Mutations in a nanobody against a Roadblock/LAMTOR2 domain protein

The target was a Roadblock/LAMTOR2 domain-containing protein from Euryarchaeota.

Target sequence: MIIEKVLHKLKEENDGVLGSSVIEKGGFMVAMDAPPELNIEKSSVMAAEVFNRLVRNVESTKVGAIDYIMMEGSKGDMLVVDVGNVYLFVRTKKNATIAKIMEDAKEIGKKIEALI

Starting nanobody, numbered sequentially along the chain: QVQLVESGGGLVQAGDSLRLSCAASGRTRRGYYMAWFRQAPGKEREFVAAISRIGGSTYYADSVRGRFTISKDNAKNTVNLRMNSLKSEDTAIYYCAAGYVYRYGEGEIEFRVDYWGQGTQVTVSS

Structure prediction before any mutation:
């Protein structure tokens, strides 16, 4: 699938990426590139829920659209990027090169938006 | 700018089936969800069903689950609502809508509408 090829490129170009997925804001998985042990389907749904709740809860702050959230964990990080119609979810190793991964994730997100 | 045009409404008897169709024209933001809402006389517009263009996931209001089926034809950019076992309570103006579904938790779903159609009347006589 073409979206999965785009996701795979993110992993190929970034050693710190463990897996990624595209999920609808309603919680339905569109595509993924991840090993089974990551349980990326469940974490993607949770990440979409968190992003949706954050956006709703901070509307009164008037900071505008929220582009992404980063969650730093003791064993690795999670990045959720608003791609327009869907979220791009990325799981990374601890201490990965987050700045580069973020830049590449945003670029991949634009490609995903164009495809869907 | 998106235009949504409904068709297929009409007068039927209780127990009958009816099929509504919605054609979308113009450039959608790839309107991931197409939906049907309805409004009975004197009542607020209510959600009926939605379907994702990409994944095909579906959502139904409890009052229609098991009786109505939403489907899509991406090649024609249309969405259909098959309504079986119609009841007088289903009498309403049915509106096609385009927008997004947001999940906030288990069983907590919100549809935010970006575009509305003009509506088609469905009347179910007893």

All structures and binding outcomes here came from computation, and none was measured.

1. G55T added a side chain to a CDR2 glycine whose backbone hydrogen-bonded to E24, on a strand of the target. The mutant outperformed the starting nanobody in silico and became the working design. Threonine kept the backbone bond, made another hydrogen bond to E24 and rested against the target's E24 and V30. Its hydroxyl and methyl probably suited a spot where a carboxylate lies beside a hydrophobic residue.

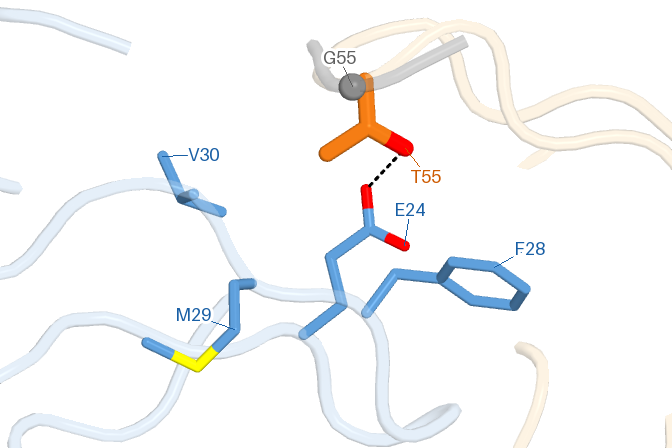
G55T with target E24, F28, M29 and V30, showing the old side chain in gray, the new one in orange and target residues in blue. Here and below, any dashes link polar atoms that lie close in one sampled model; the text goes by what most predictions agree on, which may be fewer bonds.

2. Y100F and Y102R came together in CDR3, where Y100 had hydrogen-bonded to the target's N85 and Y102 had lain against its K25 and N52. The pair was predicted to bind far worse. F100 left N85, R102 brought a positive charge close to K25, and the binder's R103 lost nonpolar contact with target V45 and E49. Charge repulsion plausibly contributed, though the two mutations could not be separated.

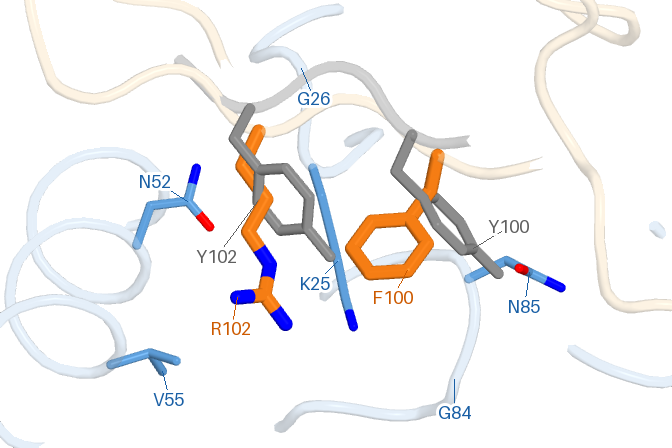
Y100F and Y102R with target K25, G26, N52, G84 and N85.

3. I54Y put an aromatic ring in place of a CDR2 isoleucine that touched the target's V30. Predicted binding was essentially unchanged, and the working design kept isoleucine. Tyrosine reached target I116 as well as V30, but the binder's T55 lost its backbone bond to E24, so gain and loss may have cancelled.

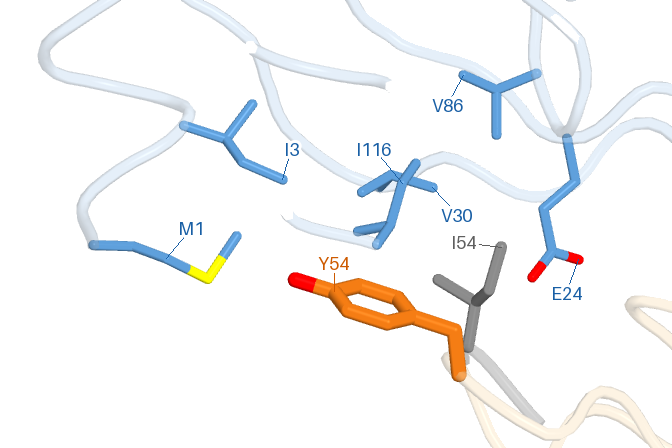
I54Y with target residues including E24, V30, V86 and I116.

4. Y104E replaced a CDR3 tyrosine that lay along N52, R53 and R56 of a target helix and bonded to R53 through its backbone. The calculation strongly disfavored it. No reliable binding mode emerged. Although glutamate might seem a natural partner for arginines, the binder's E108 already paired with them, and the ring's broad surface was probably what this position needed.

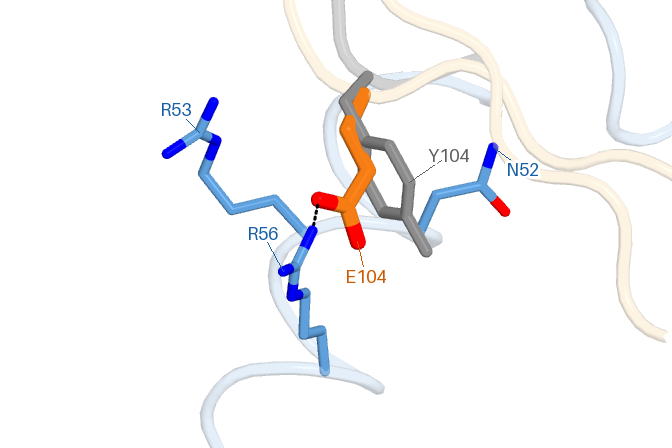
Y104E with target N52, R53 and R56.

5. Y104N exchanged the same tyrosine, with its contacts to target N52, R53 and R56, for a small neutral amide. This mutant was expected to reduce affinity sharply. Again the nanobody could not be placed with confidence. Since a neutral replacement also fared badly, loss of the ring seemed a likelier cause than added charge.

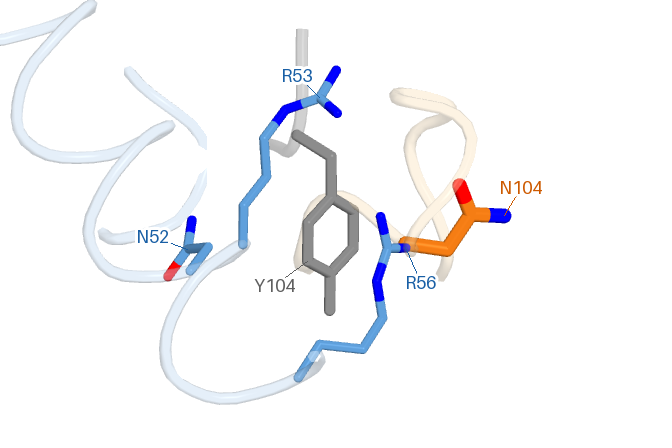
Y104N, overlaid on the working design's pose, with target N52, R53 and R56.

6. G31L in CDR1 was combined with R103H in CDR3. G31 had only grazed the target's N85. R103 had formed a salt bridge with target E49, leaned on G26, V45 and E49, and hydrogen-bonded through its backbone to K25 and N52. The mutant underperformed badly in silico, and its position on the target was uncertain. Histidine lacks arginine's reach and dependable charge, but leucine could also have disturbed CDR1.

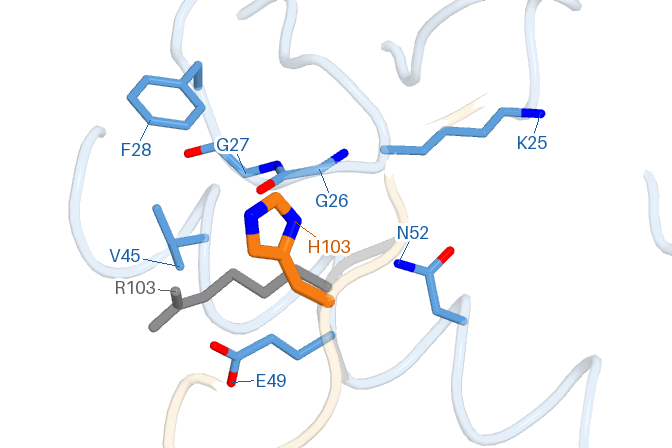
R103H, overlaid on the working design's pose, with target residues including K25, G26, V45, E49 and N52.

7. S57D and Y100F altered a CDR2 serine that touched the target's F28 and the tyrosine that bonded to its N85. Together they were predicted to destabilize the complex severely. Both new residues still touched those partners, but the hydrogen bond to N85 was gone, and the binder's R103 lost its salt bridge to E49 and its contact with V45. That disruption may have mattered, as might a carboxylate against F28, but neither mutation could be singled out.

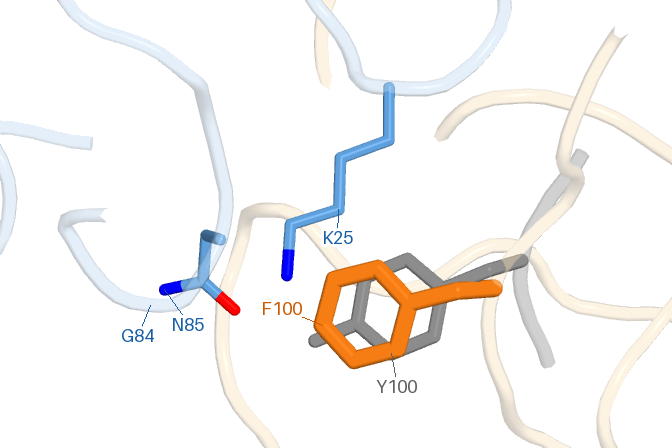
Y100F with target K25, G84 and N85.

8. V101Y enlarged a CDR3 valine that sat against G26 in a target loop, with a hydrogen bond joining their backbones. The mutant was predicted to bind worse. The backbone bond survived but the snug contact with G26 did not, and new contacts from the binder's Y32 to target N85 and I116 failed to compensate. A compact hydrophobic side chain apparently fitted better.

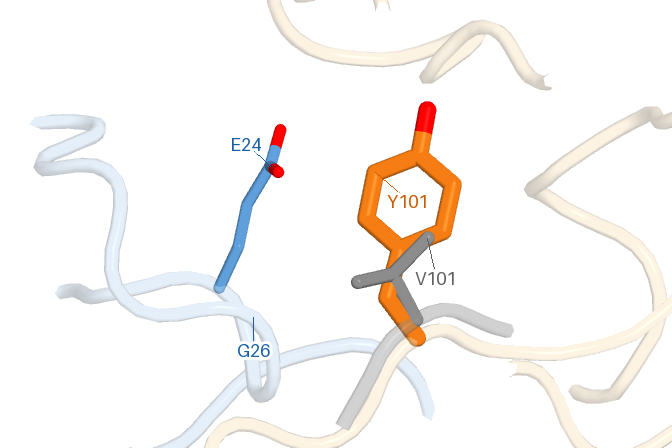
V101Y with target E24 and G26.

9. G31P and Y32L changed adjacent CDR1 residues, each of which only brushed the target's N85 in the working design. The calculation favored the pair, and both were carried forward. P31 remained peripheral, L32 settled against target E24 and N85, and the binder's I54 picked up contact with I116. Proline may have stiffened the loop, or a smaller residue at 32 may have let it seat better.

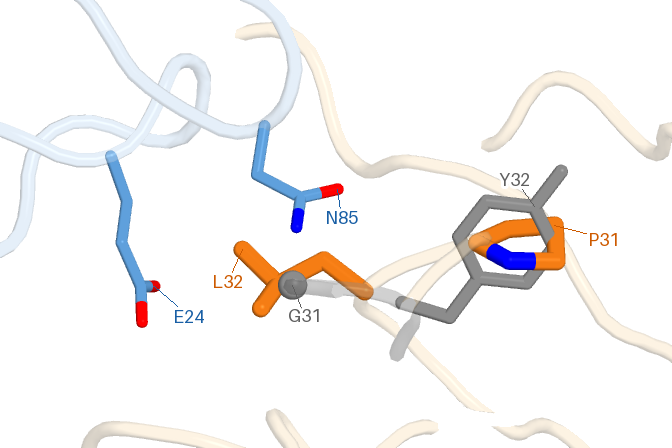
G31P and Y32L with target E24 and N85.

10. Y100A removed the ring and hydroxyl with which CDR3 had contacted the target's N85. The mutant performed about as well as the working design in silico and was not kept. Alanine made no lasting contact, so the tyrosine seemed to contribute little overall. Loss of its hydrogen bond was therefore a weak explanation for the earlier Y100F pairs, although those had a different CDR1.

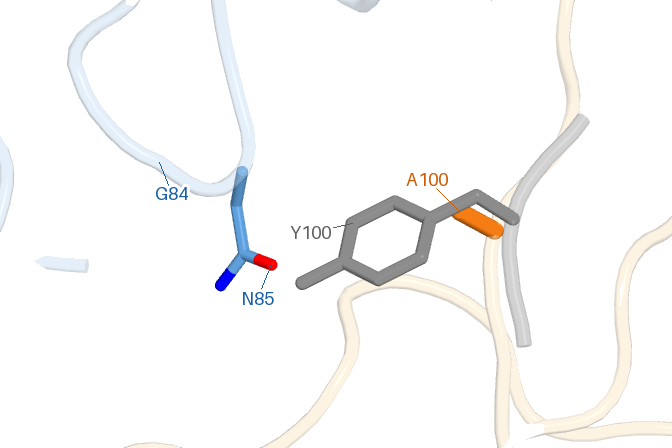
Y100A with target G84 and N85.

11. R103V and R112N removed CDR3 arginines that formed salt bridges with the target's E49 and E59, respectively. Affinity was expected to fall. V103 retained the backbone bonds to K25 and N52 but lost the bridge and the reach to V45, while N112 had no consistent partner. The binder's E110 gained a salt bridge to target R56, apparently too little to offset the losses, whose separate costs were unknown.

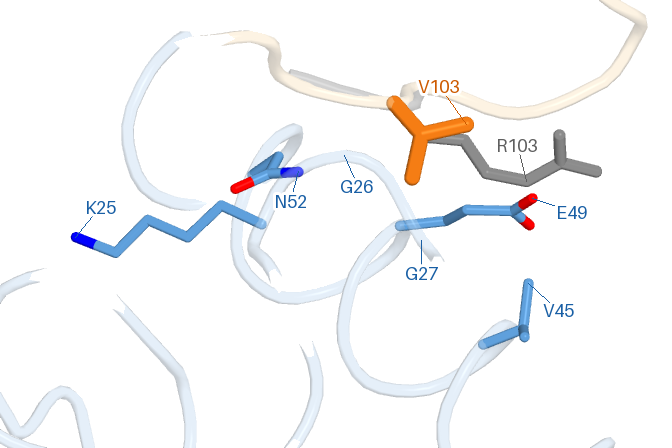
R103V with target residues including K25, G26, V45, E49 and N52.

12. T55Y and V101E replaced the threonine bonded to the target's E24 and the valine that sat against its G26. The combination was heavily disfavored by the calculation, which settled on no trustworthy arrangement of the complex. Tyrosine may have crowded the strand, or glutamate may have been poorly solvated against the loop.

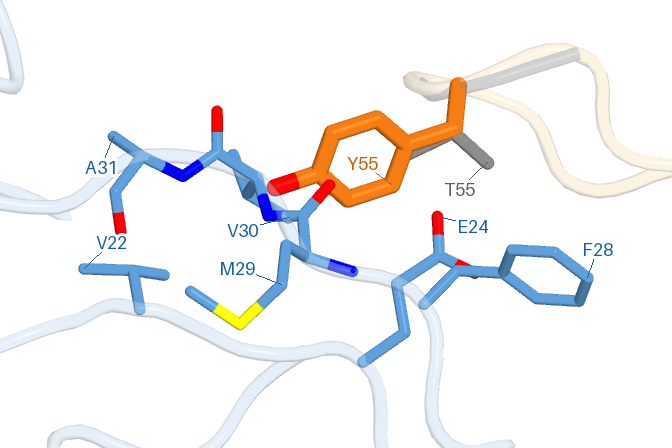
T55Y, overlaid on the working design's pose, with target residues including E24, F28, M29 and V30.

13. L32S shortened the CDR1 leucine that touched the target's E24 and N85. The change was neutral in silico, and leucine stayed. Serine gave up E24 but remained against N85 and bonded to it through the backbone. The earlier CDR1 gain thus probably did not require leucine's hydrophobic bulk.

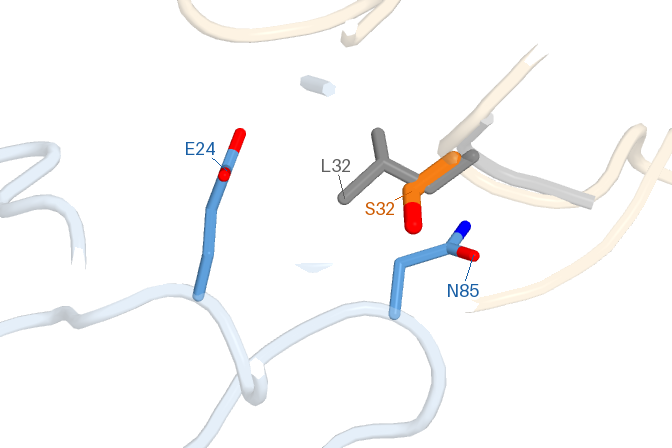
L32S with target E24 and N85.

14. G105D introduced a carboxylate at a CDR3 glycine on the fringe of the target's E49 and R53. This was predicted to destabilize the complex. Aspartate remained just as marginal, and the binder's I54 lost contact with target V30. The contacts gave no clear explanation, though the loop may have needed glycine's flexibility.

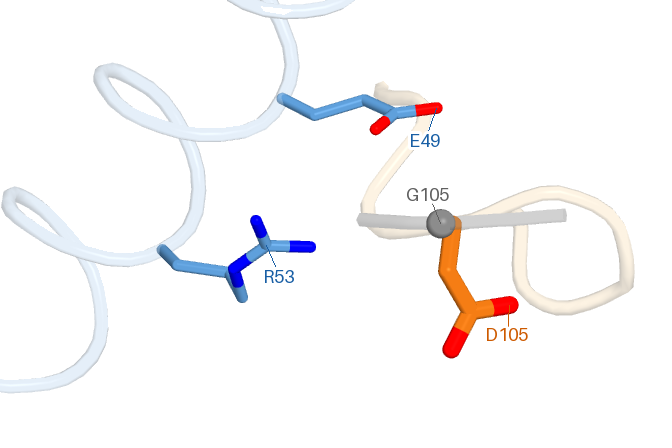
G105D with target E49 and R53.

15. Y100N put a short amide in place of the tyrosine that lay against the target's N85 and hydrogen-bonded to it. The mutation was expected to enhance affinity and joined the working design. N100 bonded to the backbone of N85. In CDR1, R29 made additional contacts with target E113, and R30 gained a backbone bond to N85. Since alanine had been neutral, the benefit probably came from a well-placed polar group rather than from smaller size alone.

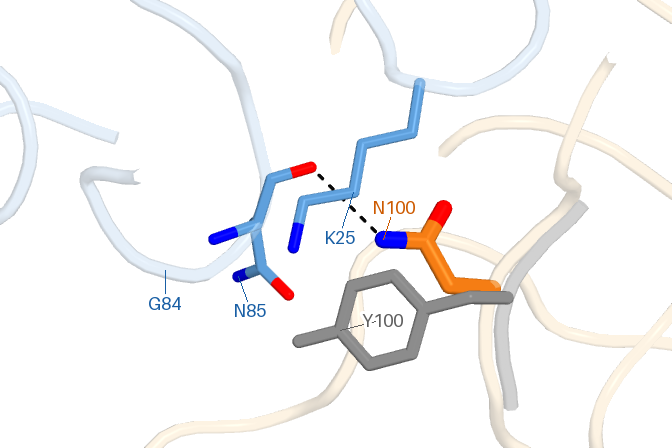
Y100N with target K25, G84 and N85.

16. V101D placed a short acidic side chain where valine had rested on the target's G26 and bonded to its backbone. The mutant was predicted to bind much worse and was not adopted. Its docking was too uncertain to interpret. Burying a carboxylate against this loop was probably costly, consistent with the outcome of the pair containing V101E.

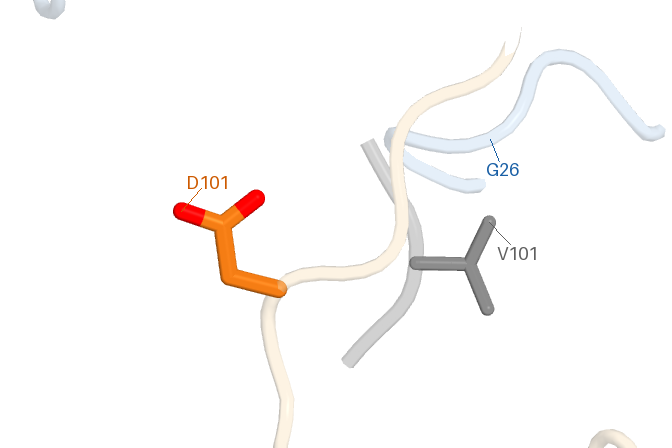
V101D, overlaid on the working design's pose, with target G26.

The best design carried G31P, Y32L, G55T and Y100N. It had a confidently modelled interface and was predicted to bind far better than the starting nanobody.

Final sequence: QVQLVESGGGLVQAGDSLRLSCAASGRTRRPLYMAWFRQAPGKEREFVAAISRITGSTYYADSVRGRFTISKDNAKNTVNLRMNSLKSEDTAIYYCAAGNVYRYGEGEIEFRVDYWGQGTQVTVSS

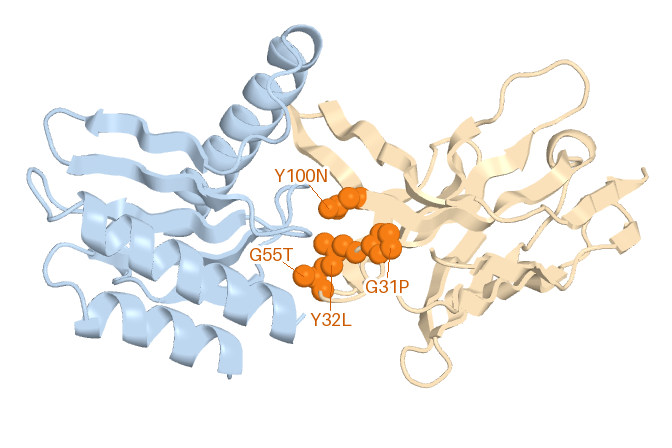
The final complex, with the target in pale blue, the binder in pale orange and side chains that differ from the start as orange spheres.

Against this target, the predictions favored a CDR3 that spanned the K25–G26 loop and the neighboring helix. The clearest needs were a compact hydrophobic residue at binder position 101, against target G26, and a tyrosine ring at 104, along N52, R53 and R56. The best design also kept Y102 beside K25, R103 paired with E49, and E108 paired with R53 and R56, although none of these was tested alone.

Elsewhere, the predictions favored small hydrogen-bonding side chains: threonine at 55, joining the binder's Y33 and S52 around target E24, and asparagine at 100 for the backbone of target N85. In CDR1 they favored P31 together with leucine or serine at 32, while 54 accepted isoleucine or tyrosine. They argued against bulk or negative charge at 101, smaller polar residues at 104 and aspartate at 105. With less certainty, since the evidence came from paired mutations, they also argued against replacing R103 or bringing a positive charge near the target's K25.